The binder covers a stretch of β-strands and adjoining loops on an (S)-ureidoglycine aminohydrolase cupin domain-containing protein from Gammaproteobacteria. This surface mixes small and hydrophobic residues with charged ones.

Target sequence: MSLDVTALVRFEGAATPAEHSTVAAERRVRGSGAQAVWNHYADASGQFFAGVWQGEVGAWRVHYTEHEFCHLLEGRVALHDEAGGSATFAAGDSFVIPAGFSGTWEVLEPARKLYAIFEPKAG

Starting antibody Fv: VH: QVQLVQSGAEVKKPGASVKVSCKASGYTFTAPYTNWMRQAPGQGLEWMGWIRTDDGKTTYADKFQGRVTFTLDTSISTAYMELSRLRSDDTAVYYCARNVHDELGYSFYWGQGTLVTVSS VL: DVVMTQSPLSLPVTLGQPASISCRSSQSPSKSGVSLNVHWYLQKPGQSPQLLIYLTDVRYSGVPDRFSGSGSGTDFTLKISRVEAEDVGVYYCMQVLKKRLTFGQGTKLEIK

The predicted pose of the binder on its target:
């Protein structure tokens, strides 16, 4: 059976409620860790997610078990690896955080991003 | 209000060793690394390596491998740098530095520097 | 190992005039085009180094807006729009890779 166009998910105008959270205190490096997520789509297998993320100025440790495509809509962020290297992304930039990355996510200016996430199932 | 206070200036002969101390105060930060740098007269900053204060793991810059040793006395919040087989070109001001946030890697608290003079 | 090459090494500047310092990293960008950040420090006479610019172009707290940083890939620049007497000292770029710190040779800025 083929899905029809009513199965398509449009982010703009969606009724998805914001899920507000703060990063756990032991992971915070700087700032409150305040963030919000509008997870507009999750597939039935629980492996694919897509939506919008928003974060306040700060920095916190991250470890990715998932692959994440990011497109920044607003703000500036830096990703720091565990060895002190860093790269900065600004509004309009696209990048992927591959599964296995560990480091620190730093929000330099309040940021919003589109994301798509693939979480591999454990083998 | 983190402060790093280093030991005083030293005069050494070639072939000797020097041990510079770096005492930290103003505790409550998560920065476990102490970096060591030096600066020869009229020259730029040169990184010598670091020691991890939580487990004592060290990394030395290749130039100093085999001649430098970093150690800790955590009971008095003090890191040490020992440089052996001194040569005249080891004359420099030696600095310790700790990251403000170890995870971010760009901001440091610096010691005041210790002049080590190596002359015959 | 990374080598950071600064130019010029000596920079005499007339008070009130602009200044520009370049820094080149021997570390190529990643295959995906990601550039590692560079940080800038000022060592004023008789003092320890202090942070001016981090993450290539972000001014540290309290640094005047006449200082700016830019660059990507292997080429980075520090600019001072109007040099003041308090800006005298040695300027260093620095890059961290694999937990190793590499400083440029330094640029000595003097008022002529």
């Amino acid at each position: 059976m083929s899905l029809d166009v009513t199965a398509l998910v449009r982010f703009e105008g969606a009724a998805t409620p914001a899920e507000h959270s703060t990063v756990a205190a032991e992971r915070r490096v700087r700032g409150s860790g305040a963030q919000a997520v509008w997870n507009h789509y999750a597939d039935a297998s629980g492996q694919f997610f897509a939506g919008v993320w928003q974060g306040e100025v700060g920095a916190w440790r991250v470890h990715y078990t998932e692959h994440e495509f990011c497109h920044l809509l607003e703000g500036r962020v830096a990703l720091h690896d565990e060895a002190g290297g860093s790269a900065t992304f600004a509004a309009g930039d696209s990048f992927v955080i591959p599964a296995g990355f560990s480091g620190t996510w730093e929000v330099l200016e309040p940021a919003r991003k589109l994301y798509a996430i693939f979480e591999p199932k454990a083998g | 209000q983190v402060q790093l206070v280093q030991s005083g200036a030293e005069v050494k002969k070639p072939g000797a060793s020097v041990k510079v101390s770096c005492k930290a105060s103003g505790y409550t930060f998560t920065a476990p690394y102490t970096n060591w740098m030096r600066q020869a007269p009229g020259q730029g900053l040169e990184w010598m390596g670091w020691i991890r204060t939580d487990d004592g793991k060290t990394t030395y810059a290749d130039k100093f491998q085999g001649r430098v040793t970093f150690t800790l006395d955590t009971s008095i919040s003090t890191a040490y740098m020992e440089l052996s087989r001194l040569r005249s070109d080891d004359t420099a001001v030696y600095y310790c530095a700790r990251n403000v946030h170890d995870e971010l890697g760009y901001s440091f608290y610096w010691g005041q520097g210790t002049l080590v003079t190596v002359s015959s | 190992d990374v080598v950071m090459t600064q130019s010029p090494l000596s920079l005499p500047v007339t008070l009130g005039q602009p200044a520009s310092i370049s820094c080149r990293s021997s570390q190529s960008p990643s295959k995906s085009g990601v550039s590692l950040n560079v940080h800038w420090y000022l060592q004023k006479p008789g003092q320890s180094p202090q942070l001016l610019i981090y993450l290539t172009d972000v001014r540290y707290s309290g640094v005047p807006d006449r200082f700016s940083g830019s660059g990507s890939g292997t080429d980075f620049t520090l600019k001072i729009s109007r040099v003041e007497a308090e800006d005298v000292g040695v300027y260093y770029c620095m890059q961290v890779l694999k937990k190793r710190l590499t400083f440029g040779q330094g640029t000595k800025l003097e008022i002529k």

Binder residues carry H: for the heavy chain or L: for the light chain and are numbered sequentially along each. Target residues have no prefix. Every structure and outcome here is computed rather than measured. Each mutant is compared with the current lead, which at first is the starting design.

What is your verdict on L:P29V: tighter, looser or the same binding? Much looser, by prediction. L:P29 in CDR-L1 makes no consistent contact with the target, yet the mutant cannot be placed reliably. Contacts do not explain this, though the rigid proline may help shape the loop.

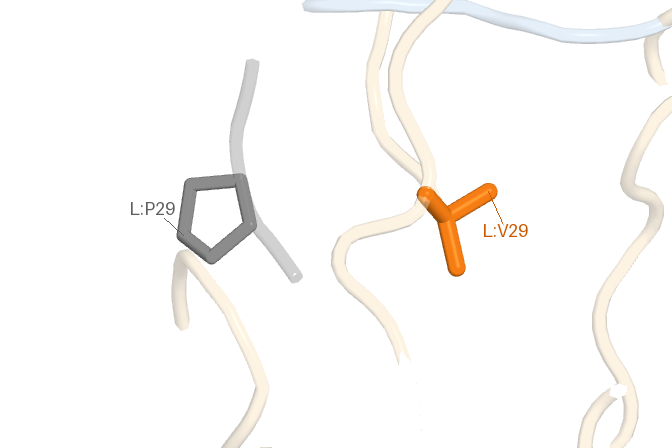
L:P29V laid onto the lead's pose, with the old side chain gray and the new one orange; target residues, otherwise blue, are too distant to appear. The close-ups each come from a single predicted structure, whose polar contacts are dashed; the text follows the consensus of the predictions, so the two can differ.

Is H:E103S/L:N37H beneficial, detrimental or neutral? Detrimental, as modelled. In the lead, H:E103 of CDR-H3 forms a salt bridge with R61 and rests against V29 and T104, while L:N37 of CDR-L1 hydrogen-bonds to S86 and T88. Serine gives up the charge, and histidine changes the hydrogen-bonding geometry. The mutant's placement is uncertain, and either mutation could be responsible.

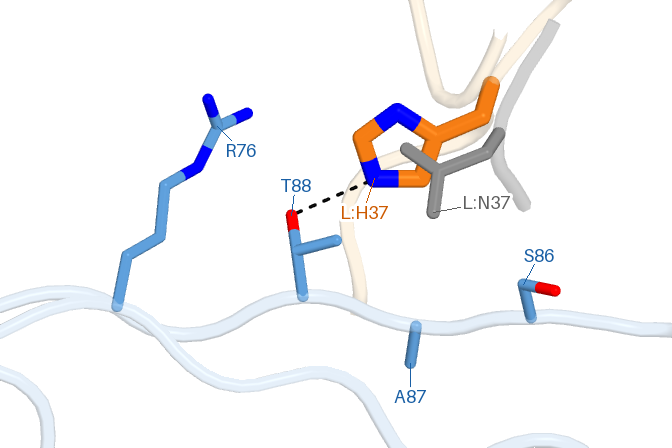
L:N37H beside target R76, S86, A87 and T88.

Could you say whether H:Y106P/L:N37P is likely to hurt the interaction? Yes, it is predicted to hurt badly. H:Y106 in CDR-H3 lies against H80 and hydrogen-bonds to E106, and L:N37 pairs its backbone with that of S86. Proline has neither a polar side chain nor a backbone NH, so it plausibly undermines this arrangement. No convincing binding mode emerges.

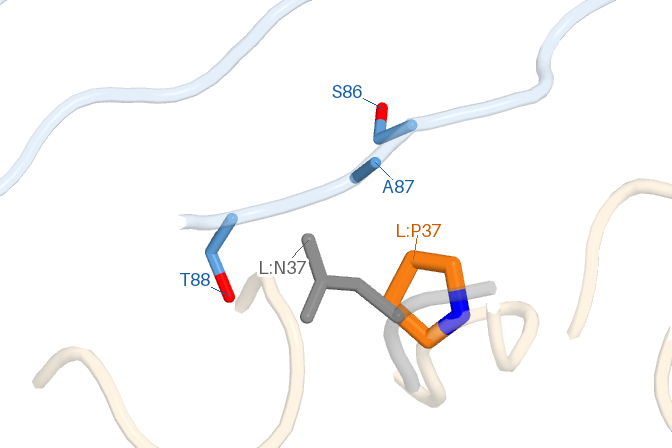
L:N37P beside target S86, A87 and T88.

How would binding shift if the binder took on L:S35P/L:L55R? It is expected to weaken greatly. L:S35 in CDR-L1 only grazes S86 and A87, whereas L:L55 in CDR-L2 makes a hydrophobic contact with L108. Arginine may suit that neighbour poorly, or proline may distort CDR-L1. The mutant has no dependable pose to help decide.

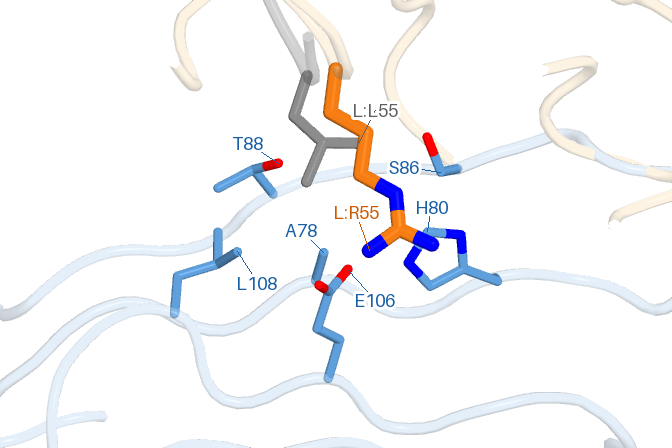
L:L55R laid onto the lead's pose, near target A78, H80, E106 and L108.

Does the L:L36Q mutant bind more tightly than the current lead? No, predicted binding is essentially unchanged, and the mutation is not kept. Leucine in CDR-L1 sits against G85, while glutamine just brushes S86. Elsewhere, H:Y33 gains packing and a hydrogen bond at E82 as H:L104 leaves V29, so gains and losses may cancel.

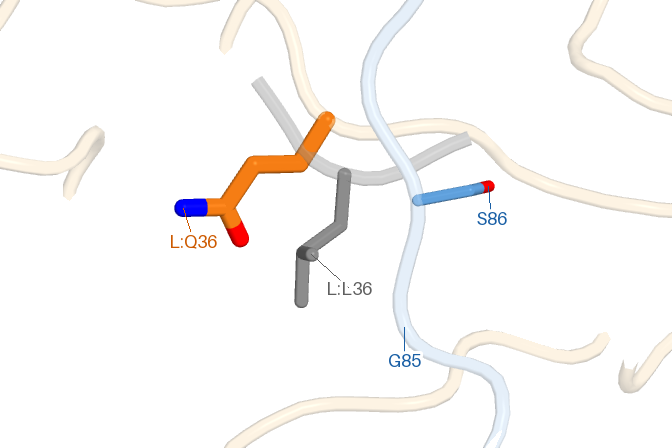
L:L36Q beside target G85 and S86.

Would you expect L:Y54I/L:D57E to loosen the binder's hold? Yes, the modelled hold loosens. Framework residue L:Y54 hardly reaches L108, but L:D57 in CDR-L2 forms a salt bridge with R76. Glutamate keeps the charge on a longer arm, which may fit less well, though losing the aromatic ring could also matter. The new contacts are too uncertain to read.

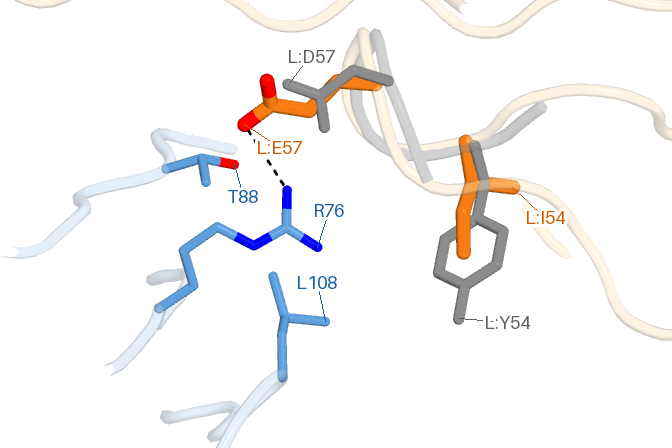
L:Y54I/L:D57E with target R76, T88 and L108.

Give a verdict on H:S107N/L:V34I: tighter, looser or the same? Tighter, by prediction, and this mutant becomes the current lead. In CDR-L1, L:V34 only skims A87 and F89, whereas the larger isoleucine settles against F89, although L:N37 loses its packing with S86. Neither H:S107 nor H:N107 in CDR-H3 holds a target contact. Better hydrophobic packing is the natural inference, but the mutations are not tested separately.

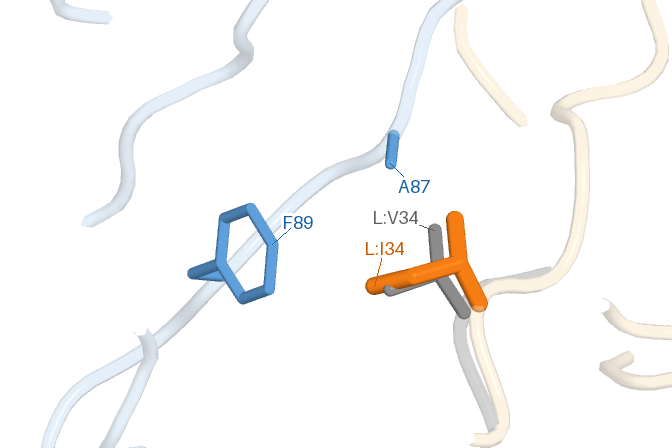
L:V34I beside target A87 and F89.

Which label fits L:L55Q: beneficial, detrimental or neutral? Strongly detrimental, as computed. Leucine rests against L108, and with polar glutamine in its place the binder finds no reliable position. This single mutation suggests that the site needs a hydrophobic side chain, consistent with the earlier arginine mutant.

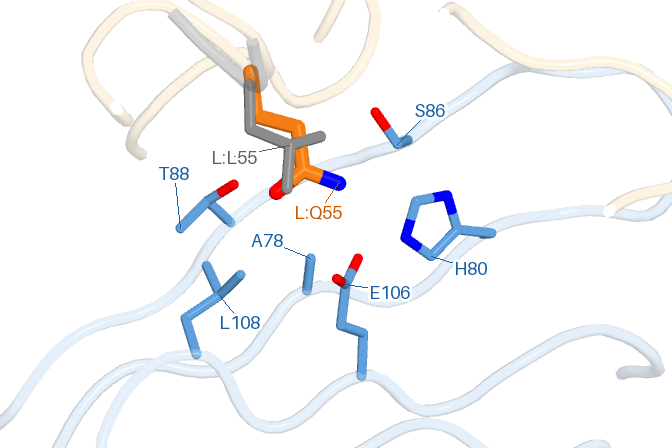
L:L55Q laid onto the lead's pose, near target A78, H80, T88 and L108.

Is H:L104R likely to hurt the interaction? No, it is predicted to help, and it joins the current lead. Leucine in CDR-H3 touches V29 and H80, while arginine has no lasting target contact. The binder shifts: H:E103 loses V29 and its salt bridge with R61, while in CDR-H1, H:P32 meets E82 and H:Y33 meets E82 and A83. The benefit seems to come from this repositioning.

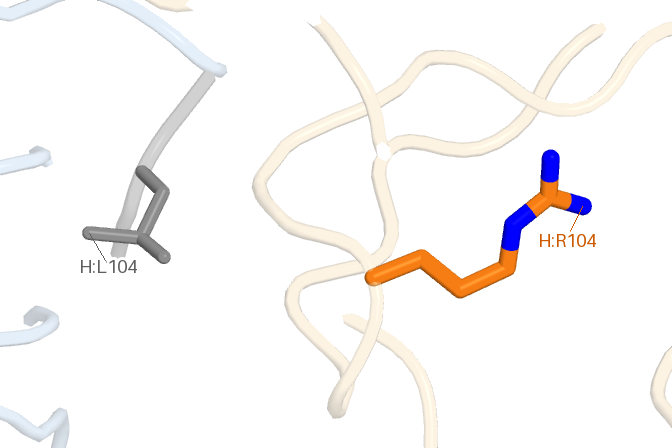
H:L104R with the old binder laid onto the new pose and no target residue near enough to draw.

How would binding shift with H:H101K/L:K99W? It is predicted to weaken sharply. H:H101 in CDR-H3 now nestles among V29, A59, H80, T104 and E106, hydrogen-bonding to the last. Lysine retains only V29. In CDR-L3, tryptophan extends the contact of L:K99 from A83 to D81 and E82, and L:N37 gains a hydrogen bond to S86. Losing the histidine ring is the likelier cause, though tryptophan also removes a positive charge near acidic residues.

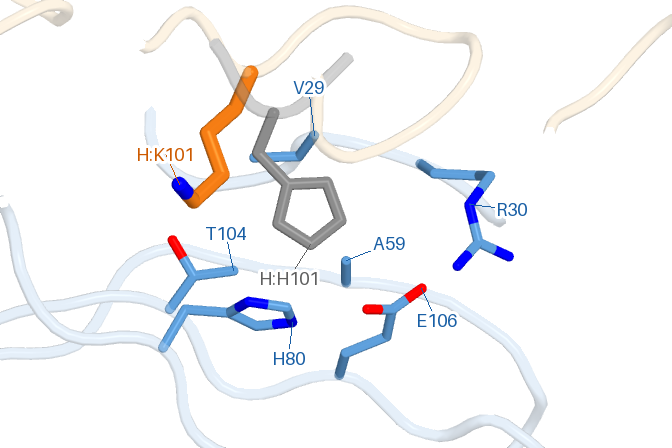
H:H101K among target V29, R30, A59, H80, T104 and E106.

Does H:R52H/L:N37Y bind more tightly than the current lead? No, computed binding is weaker. In CDR-H2, H:R52H gives up a faint contact with E82. L:N37Y trades a hydrogen bond with T88 for packing against S86 and a bond to its backbone. Meanwhile H:N99 reaches G84, and L:L55 slips from A78 and L108 to T88. The bulky tyrosine may push the light chain off its hydrophobic partners, but its effect is not isolated.

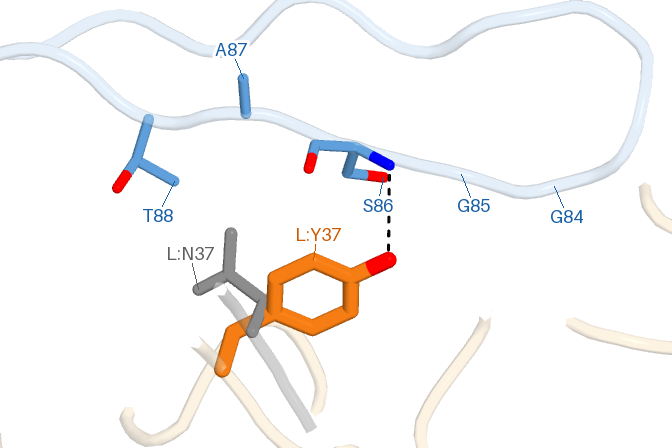
L:N37Y along target G84 to T88.

Would you expect H:N99D/L:I34V/L:Y54A to loosen the hold? Yes, the predicted hold is far looser. Aspartate in CDR-H3 cannot act as a donor, and the hydrogen bond from H:N99 to the E82 backbone disappears. Valine loses F89, and alanine loses the packing and hydrogen bond that L:Y54 now makes with E106. H:Y106 also leaves G84 and L:L55 leaves A78. Renewed bonding between L:N37 and S86 apparently cannot compensate, and no single mutation can be blamed.

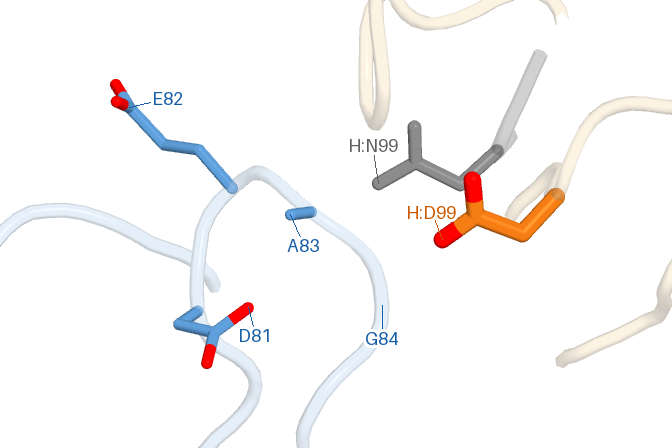
H:N99D beside target D81, E82, A83 and G84.

Tighter, looser or the same for H:A31R/H:Y106L/L:L101E? Looser, as modelled. H:A31 in CDR-H1 grazes E82, whereas arginine brings its charge close to R61, where repulsion is plausible. H:Y106L keeps H80 but loses packing and a hydrogen bond at G84. Neither L:L101 nor L:E101 in CDR-L3 engages the target, so any effect there is probably indirect. Any of these could contribute.

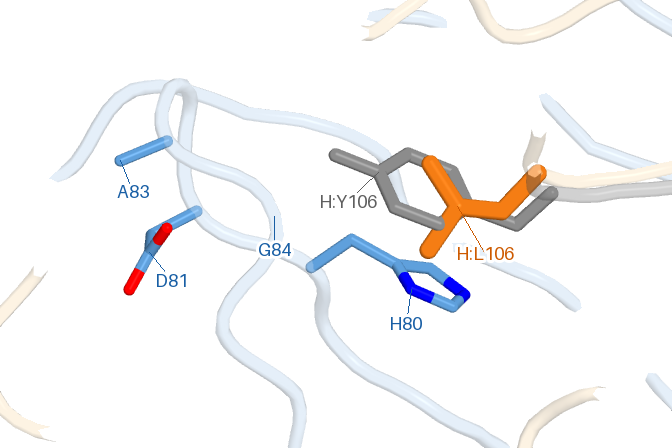
H:Y106L beside target H80, D81, A83 and G84.

On the current lead, is H:Y106P/L:N37P beneficial, detrimental or neutral? Beneficial, by prediction, and both prolines are carried forward. H:P106 keeps the contact with H80 while letting go of G84, and L:P37 rests on S86 in place of the hydrogen bond to T88. This same pair fares very poorly on the starting design. In the shifted pose, however, H:Y106 no longer bonds to E106, nor L:N37 to the S86 backbone. Proline may therefore cost less here while usefully stiffening the loops.

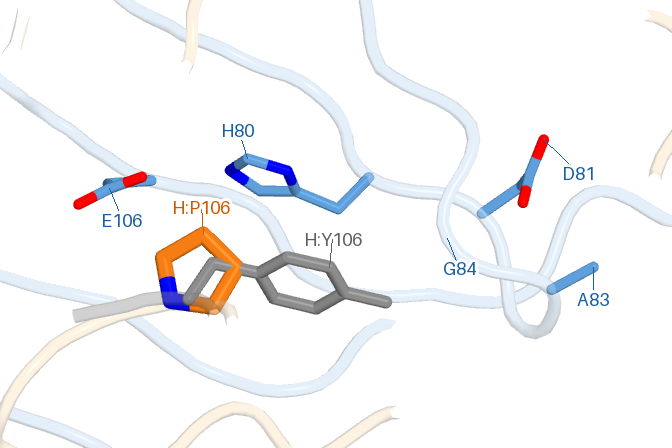
H:Y106P with target H80, D81, A83, G84 and E106.

Could you tell whether H:A31Y/H:P32N/L:L36I would hurt the interaction? No harm is predicted, but no gain either, so the lead stands. Tyrosine lies against E82 and G103 and hydrogen-bonds to T104, while asparagine loses the proline's contact with E82. Isoleucine drops a marginal contact with S86. These changes may offset one another.

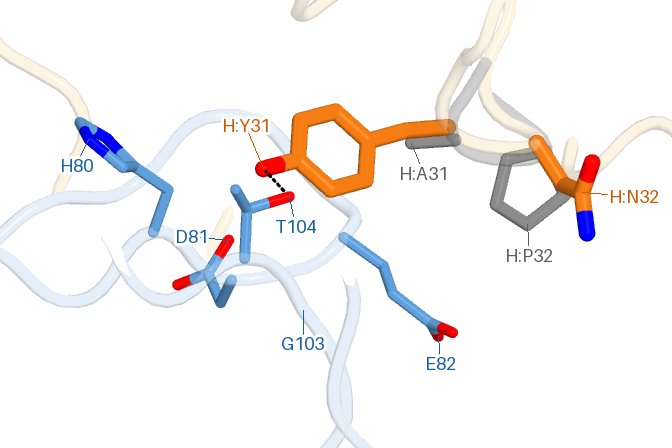
H:A31Y/H:P32N with target H80, D81, E82, G103 and T104.

How would binding shift if the binder took on L:S30D? It is not expected to shift, and the lead is unchanged. Neither serine nor aspartate at this CDR-L1 position stays in touch with the target, so the added charge probably has little to act on.

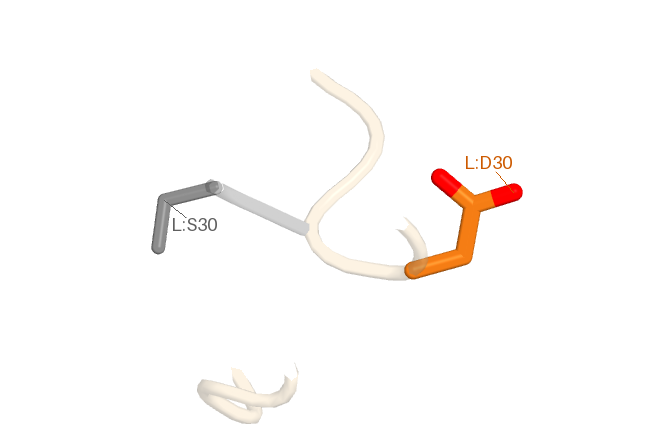
L:S30D with the old binder laid onto the new pose and no target residue within drawing range.

Does H:A31G/L:S30D/L:S35D bind more tightly than the current lead? Yes, it is predicted to, and all three mutations are kept. H:A31 has no regular contact, and glycine only brushes E82. Both CDR-L1 positions lack stable contacts before and after, so contacts do not explain the gain. Since L:S30D alone is neutral, the other mutations or the combination are presumably responsible.

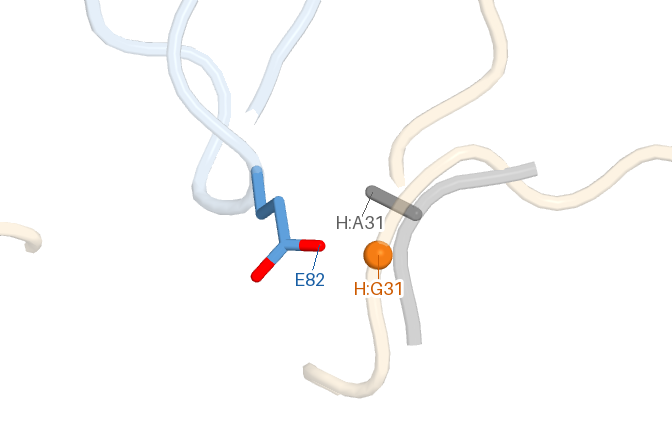
H:A31G beside target E82.

This last mutant is the best design overall, with a confidently modelled interface and far better predicted binding than the start. It carries H:A31G/H:L104R/H:Y106P/H:S107N and L:S30D/L:V34I/L:S35D/L:N37P.

Final sequence: VH: QVQLVQSGAEVKKPGASVKVSCKASGYTFTGPYTNWMRQAPGQGLEWMGWIRTDDGKTTYADKFQGRVTFTLDTSISTAYMELSRLRSDDTAVYYCARNVHDERGPNFYWGQGTLVTVSS VL: DVVMTQSPLSLPVTLGQPASISCRSSQSPDKSGIDLPVHWYLQKPGQSPQLLIYLTDVRYSGVPDRFSGSGSGTDFTLKISRVEAEDVGVYYCMQVLKKRLTFGQGTKLEIK

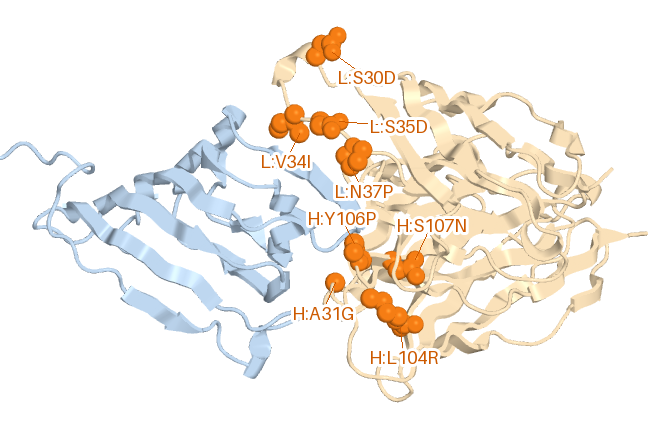
The final complex, with the target pale blue, the binder pale orange and side chains that differ from the start as orange spheres.

Against this target, the predictions favor hydrophobic side chains on the strands: L:I34 on F89, L:L55 on A78 and H80, and L:V58 on L108. They favor rings around H80, supplied by H:H101, H:P106 and L:Y54, along with a hydrogen bond from L:Y54 to E106 and a short acid, L:D57, facing R76. The stretch from E82 to G85 is covered through packing by H:P32, H:Y33, H:F108, L:V96 and L:K99.

The clearest thing to avoid is a polar replacement for L:L55, or valine for L:P29. Combined mutants also caution against replacing the H:H101 ring, trimming L:Y54 or putting positive charge near R61. The prolines H:P106 and L:P37 are favored as a pair only in the later, shifted design, so a rejected mutation can deserve another try once the pose changes.